Interviewer: We start from a minibinder of 94 residues against a glutaredoxin domain-containing protein from Clostridia.

Target: MDLINKFLGQEINITIYTSDTCTDCQAAKRFFSERGIDVNYKNIAEEKNREELKNKHGRMAVPTIIIGDKAILGFVDNKAQIIKLLRL

Starting design: DEALVKKARKEAAAAKKKVKNPKEYKVIVLFVAKSKSRADRLIDKLGSRIRKLLKDFGRFIQLPYTTGELDEVLEHIRKKKAKNLFVIVLIHNN

Co-folded model of the target and the binder:
Amino acid sequence: MDLINKFLGQEINITIYTSDTCTDCQAAKRFFSERGIDVNYKNIAEEKNREELKNKHGRMAVPTIIIGDKAILGFVDNKAQIIKLLRL
Amino acid sequence: DEALVKKARKEAAAAKKKVKNPKEYKVIVLFVAKSKSRADRLIDKLGSRIRKLLKDFGRFIQLPYTTGELDEVLEHIRKKKAKNLFVIVLIHNN
């Protein structure tokens, strides 16, 4: 339910760490784009994003999806969980 | 499924006639089915077609809900009293 509130209030707090050759990342991009859900994409080709993923979230893999305080590794396998988190 | 797109087309067109500048408007599209997964699959199937109908508006979001959740979500939206908002409800009867 908070997703409607954030849409009306201008901000959706979703970050996804990606890479250019990641097919699961592309699936995530399509999912959020289709639904009009704004995402802050951080491409790990940039060193600052790669270091941020490691230091802040303890991960080196993509896609890593940050929804609020939750960090989720992988999109396709976790789609149901992601849907649930977005509909609280 | 073609019925849902036809309804969305009709409602988007009607909304555009009511306003001088559609780009200032947000649209919430609710896909409603008997389960969350079915409603979400409707977005996978039809979402790009519906999004193209909404291109003249400023922002949109497309969300899945169950038939049991619909009244609550509509009341939630109404209570926000958002300016410049259209809501399109697409109900799948299976």

How does the design sit?

Designer: The structures and every effect on binding are computed, judged from predicted interfaces rather than measured. The binder's second strand runs along target residues Glu34 to Asp38. Binder Ile28, Ile61, Leu63, Ile77 and Leu85 cover a hydrophobic patch formed by the target's Leu3, Ile4, Phe7, Leu8 and Ile37. On the binder's second helix, Asp40 and Asp44 form salt bridges with target Arg35 and Lys79. This design is the baseline until a mutant surpasses it.

Interviewer: What does Q62W do, on the second strand?

Designer: It comes out behind in the prediction. Binder Gln62 hydrogen-bonds to the backbone of target Glu34 and pairs backbone to backbone with Arg35. With tryptophan, the binder cannot be placed reliably. The large ring may be hard to fit where the chains run so close.

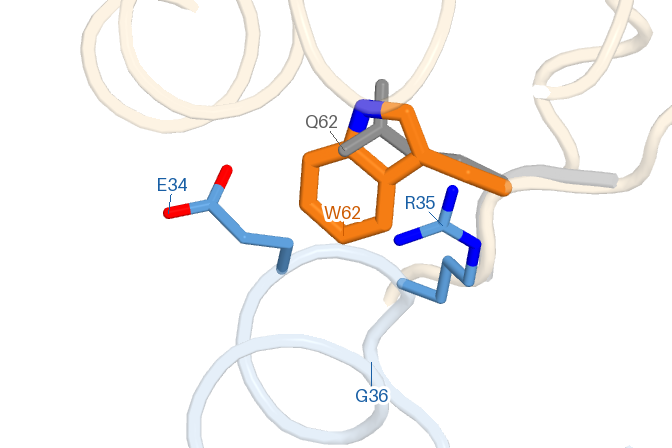
Q62W, overlaid on the earlier pose near target Glu34, Arg35 and Gly36, with the old side chain gray, the new one orange and target residues blue. Each close-up shows one of several predicted models, with close polar atoms joined by dashes; the text counts only contacts that most of the models share.

Interviewer: And I61D, next door?

Designer: That mutant is less likely to bind, by the model. Binder Ile61 rests against target Phe7 and Ile37, while aspartate leaves the binding arrangement uncertain. Burying a charge among hydrophobic side chains is probably costly.

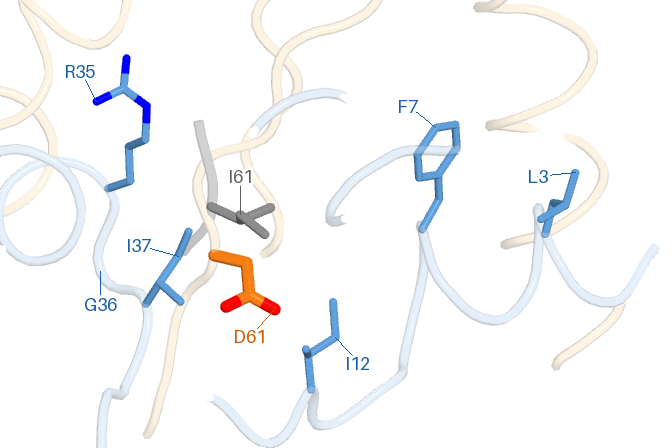
I61D beside target Leu3, Phe7 and Ile37.

Interviewer: How about L63I?

Designer: The prediction is about level. Isoleucine keeps the leucine's contact with target Ile4 but loses Leu3. Elsewhere, binder Ile28 reaches target Leu8, and binder His76 hydrogen-bonds to Asn5. Either hydrophobic shape seems acceptable, and Leu63 stays.

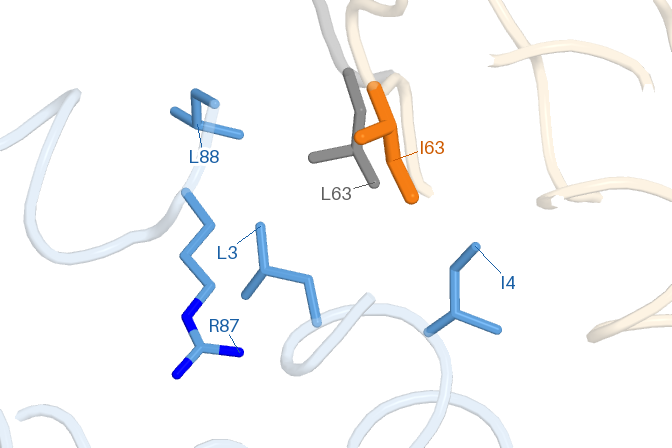
L63I with target Leu3 and Ile4.

Interviewer: What happens with S48R, on the second helix?

Designer: By the model, binding is about as likely as before. Binder Ser48 hydrogen-bonds through its backbone to target Glu34, and arginine forms a salt bridge there instead. One polar link replaces another, and the baseline stands.

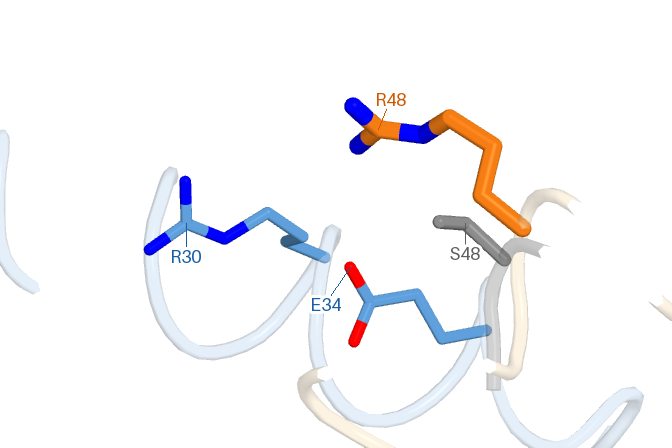
S48R near target Arg30 and Glu34.

Interviewer: Back on the second strand, what about F60Y?

Designer: It falls behind in the prediction. Binder Phe60 lies against target Gly36, whose lack of a side chain lets a ring come close. Tyrosine yields no dependable placement. Its hydroxyl may lack room or a partner, though that is an inference.

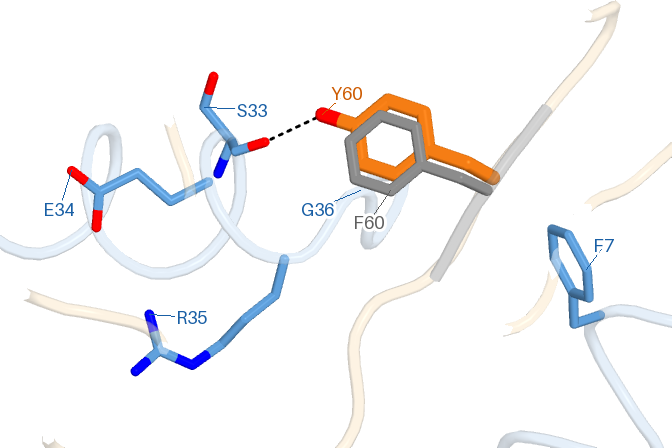
F60Y with target Ser33, Glu34, Arg35 and Gly36.

Interviewer: How does Q62I fare?

Designer: This mutant is more likely to bind, by the model, and becomes the baseline. Isoleucine gives up the glutamine's hydrogen bond to target Glu34, but keeps the backbone pairing with Arg35 and also leans against that residue. Nearby, binder Lys26 trades its bond to the backbone of target Phe7 for contact with Leu8, and binder Arg59 reaches Gln10. Isoleucine favors strands and is much smaller than tryptophan, which could explain their different outcomes.

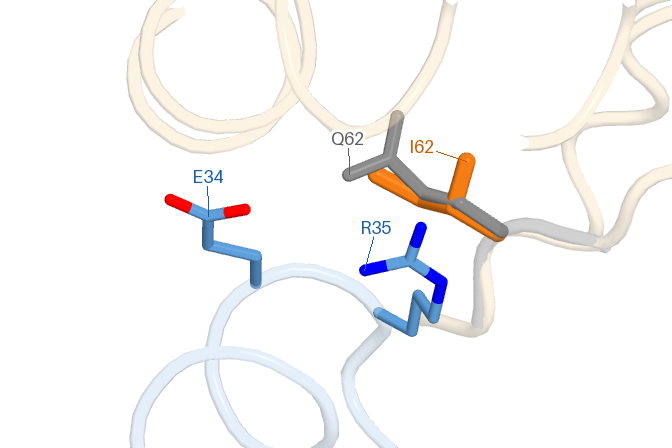
Q62I beside target Glu34 and Arg35.

Interviewer: Further along that strand, P64D?

Designer: The prediction puts it far behind. Binder Pro64 touches Leu88 at the end of the target chain, and with aspartate no trustworthy complex emerges. The mutation removes a backbone constraint and puts charge near hydrophobic residues, and either could hurt.

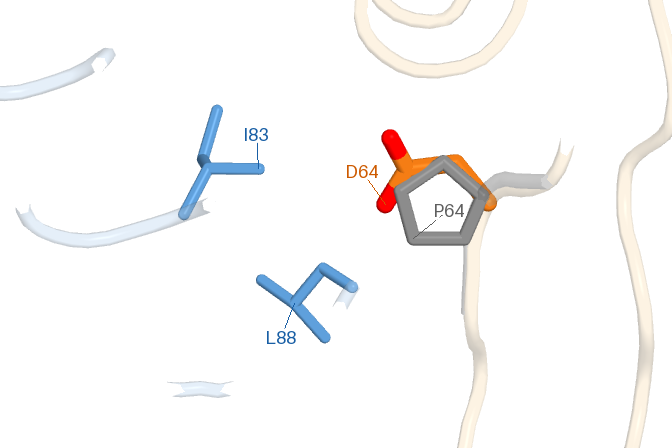
P64D near target Ile83 and Leu88.

Interviewer: What does D44N do, on the second helix?

Designer: Binding becomes far less likely, by the model. Binder Asp44 makes salt bridges with target Arg35 and Lys79, though it also sits near the like-charged Glu34. Asparagine is similar in size but neutral, and the binder's position becomes uncertain. Losing the charge might contribute, but one mutant cannot establish that.

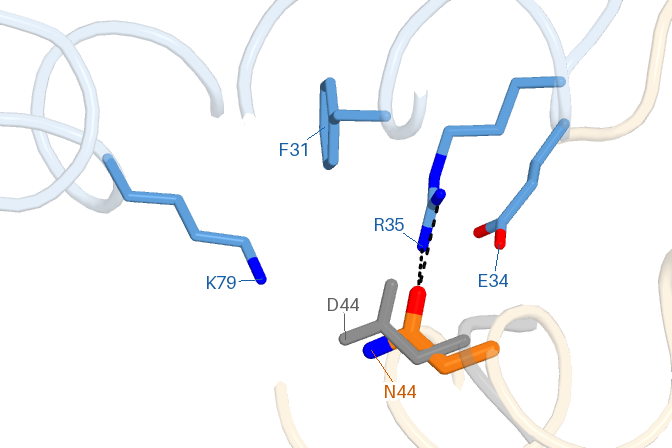
D44N among target Glu34, Arg35 and Lys79.

Interviewer: And R51K, on the same helix?

Designer: It comes out ahead in the prediction, so it carries forward. In the baseline, binder Arg51 lies against target Glu34. Lysine instead hydrogen-bonds to Ser33. Both are positive, so the gain probably reflects how the slimmer side chain places its tip.

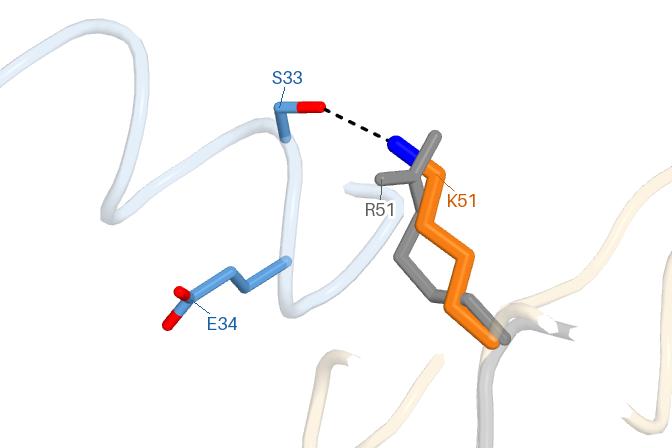
R51K with target Ser33 and Glu34.

Interviewer: What about N84R, in a binder loop?

Designer: That one is much less likely to bind, by the model. Neither side chain holds a lasting contact with the target. Elsewhere, binder Lys36 and Arg59 lose hydrogen bonds to the backbone of target Arg87 and Phe7, respectively, while binder Lys26 exchanges its Leu8 contact for a bond to Phe7. Asparagine may support the loop's shape, but the contacts leave the cause unclear.

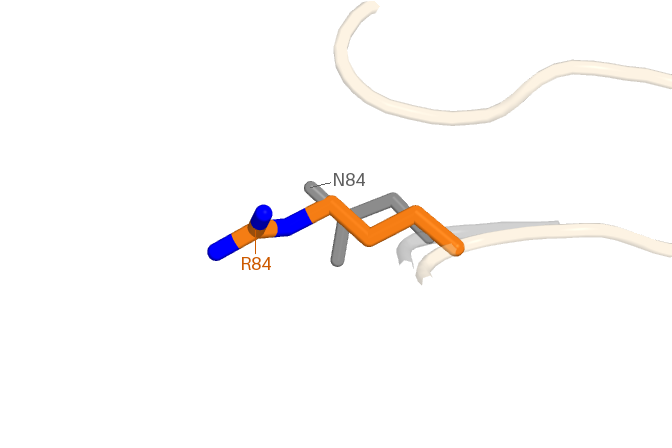
N84R, with no target residue close enough to draw.

Interviewer: And E24N, in another loop?

Designer: It finishes roughly even in the prediction. Neither glutamate nor asparagine engages the target steadily, so this charge appears to matter little. Binder Glu24 remains.

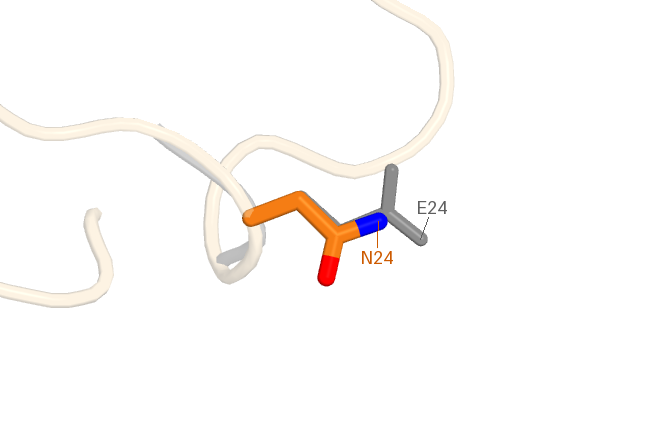
E24N, with no target residue within drawing range.

Interviewer: What happens with D44R?

Designer: It lands far behind in the prediction. The baseline aspartate pairs with target Arg35 and Lys79, whereas arginine gives no credible binding arrangement. A long, positive side chain would plausibly be repelled by those residues, even with Glu34 nearby.

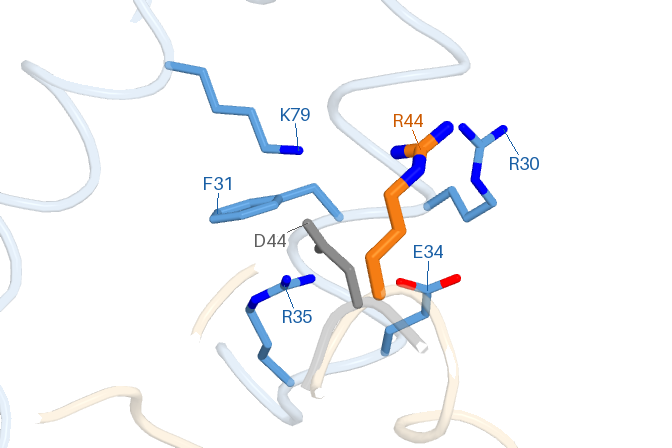
D44R near target Glu34, Arg35 and Lys79.

Interviewer: On the second strand again, I61A?

Designer: By the model, it is far less likely to bind. Alanine still touches target Phe7 but no longer reaches Ile37. Other contacts shift: binder Lys26 loses target Leu8 and binder Arg59 loses Gln10, while binder Asp40 picks up Lys79 and Ile83. Together with the aspartate result, this suggests position 61 needs both hydrophobic character and enough bulk to fill the space.

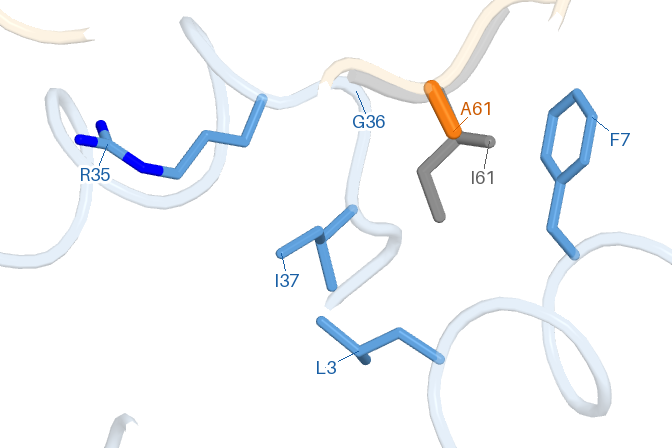
I61A with target Leu3, Phe7 and Ile37.

Interviewer: How does K36I do, on the second helix?

Designer: It moves ahead in the prediction and is the new baseline. Binder Lys36 hydrogen-bonds to the backbone of target Arg87 and touches Leu88, while isoleucine nestles against Arg87 itself. Removing a positive charge beside an arginine may help. Across the interface, binder Lys26 now bonds to the backbones of target Phe7 and Leu8 and touches Gln10, although a few nonpolar contacts lapse, including binder Leu63's with target Leu3. The benefit may therefore not be purely local.

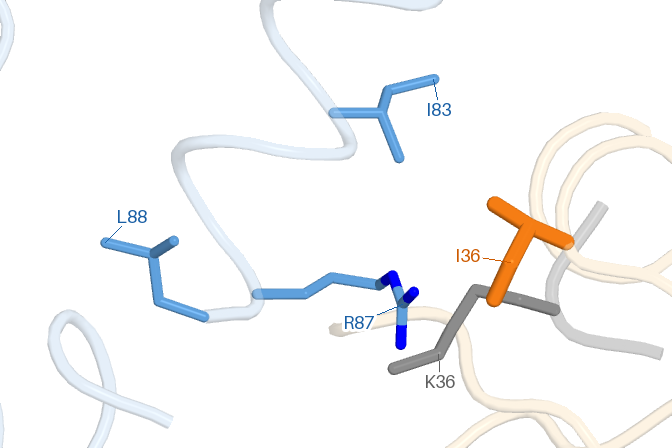
K36I beside target Ile83, Arg87 and Leu88.

Interviewer: What about D44W?

Designer: The mutant is less likely to bind, by the model. Tryptophan lies against target Arg30 and Phe31 and makes a hydrogen bond to Arg30 through its backbone. Those contacts apparently do not compensate for abandoning the aspartate's links to Arg35 and Lys79.

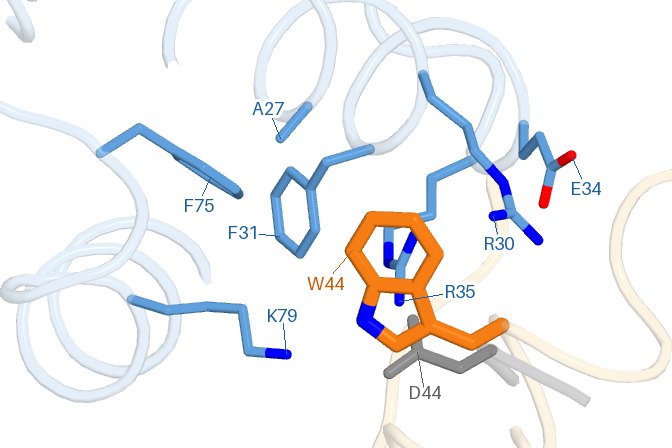
D44W with target Arg30, Phe31, Arg35 and Lys79.

Interviewer: On the third helix, T67S?

Designer: The prediction hardly moves. Neither side chain has a persistent partner on the target, and serine keeps the hydroxyl while dropping only a methyl group. Binder Thr67 stays.

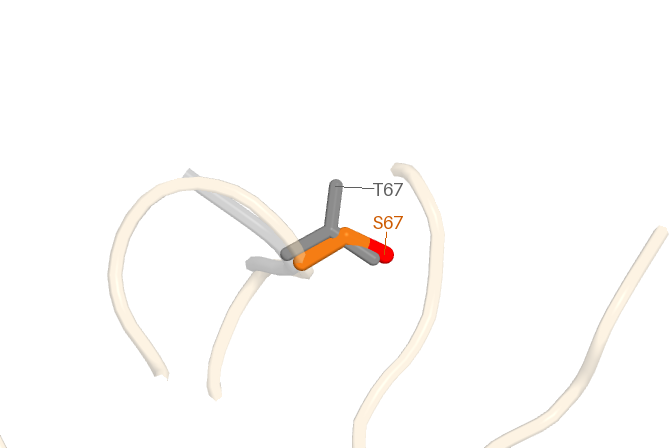
T67S, with no target residue near enough to show.

Interviewer: And P64I?

Designer: It trails the baseline in the prediction. Both proline and isoleucine only graze target Ile83 and Arg87. Binder Lys26, however, loses its hydrogen bonds to the backbone of target Phe7 and Leu8, while some nonpolar contacts return. Since charged and hydrophobic replacements both fare worse, proline may matter mainly for shaping the strand.

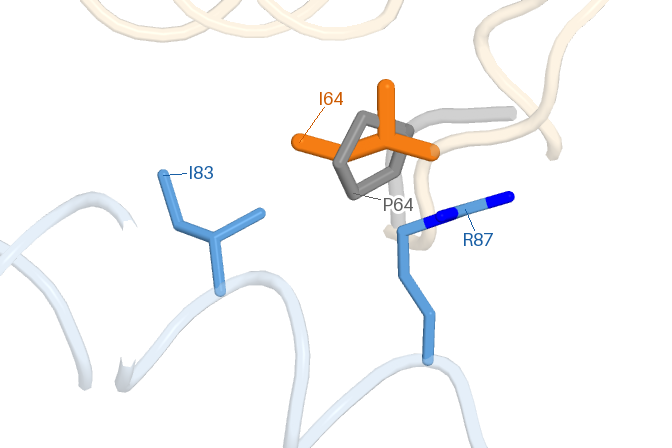
P64I near target Ile83 and Arg87.

Interviewer: What does D44S do?

Designer: It is about as likely to bind as the baseline, by the model, so Asp44 stays. Serine replaces the salt bridges with a hydrogen bond to target Arg35, and removes the charge near Glu34. A negative charge is therefore not essential here. The contacts don't explain why serine is tolerated when asparagine fares so poorly.

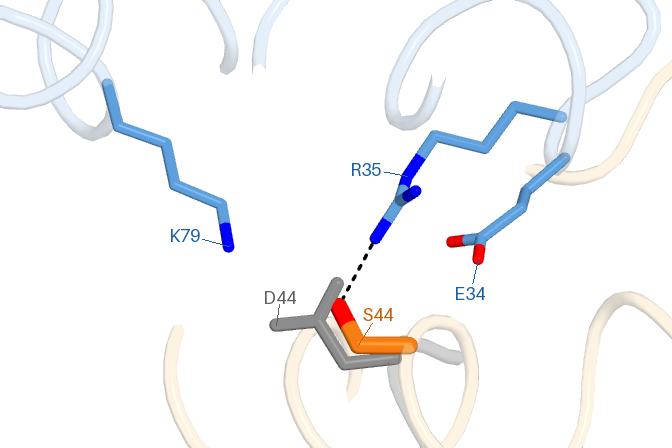
D44S with target Glu34, Arg35 and Lys79.

Interviewer: And V5I, on the first helix?

Designer: It comes out about even in the prediction. Neither residue keeps in contact with the target, and the extra carbon makes no evident difference. Binder Val5 is retained.

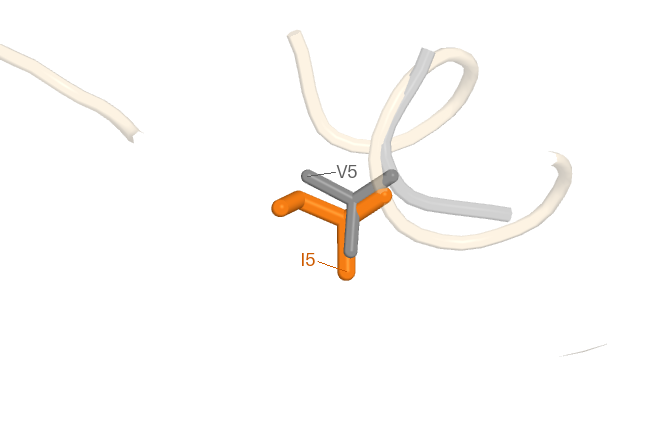
V5I, with no target residue close enough to appear.

Interviewer: Which design is best overall?

Designer: The one carrying Q62I, R51K and K36I. It comes out far ahead of the starting design in the prediction, and its interface is modelled with confidence.

Final design: DEALVKKARKEAAAAKKKVKNPKEYKVIVLFVAKSISRADRLIDKLGSRIKKLLKDFGRFIILPYTTGELDEVLEHIRKKKAKNLFVIVLIHNN

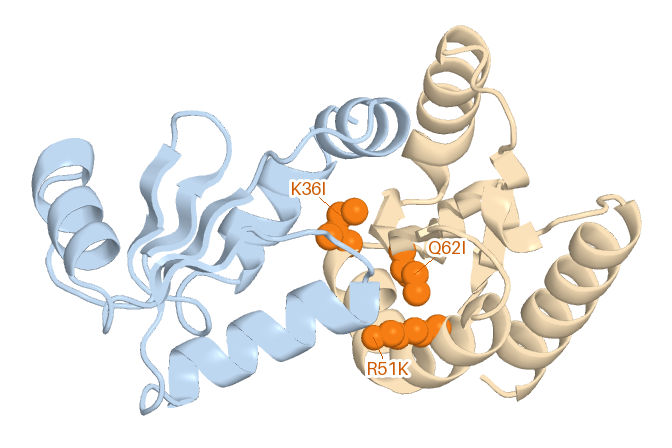
The whole final complex, with the target pale blue, the binder pale orange and side chains that differ from the start as orange spheres.

Interviewer: So what does this target want from a binder?

Designer: The predictions favor hydrophobic cover for target Leu3, Ile4, Phe7, Leu8 and Ile37. Binder Ile61 needs its nonpolar bulk, while position 63 accepts leucine or isoleucine. Along that strand, they favor phenylalanine at 60 against target Gly36, isoleucine at 62 pairing its backbone with target Arg35, and proline at 64.

Around this core, they favor isoleucine at binder position 36 against target Arg87, and lysine at 51 reaching target Ser33. Position 44 does best with aspartate or serine facing target Arg35. Binder Asp40 also pairs with target Arg35 and Lys79, and binder Lys26 bonds to the backbone of Phe7 and Leu8, though neither position is tested by mutation.

The predictions argue against shrinking or charging binder position 61, placing tyrosine at 60 or tryptophan at 62, replacing Pro64 with aspartate or isoleucine, and putting asparagine, arginine or tryptophan at 44. They also disfavor arginine at 84, even though that position has no steady contact with the target.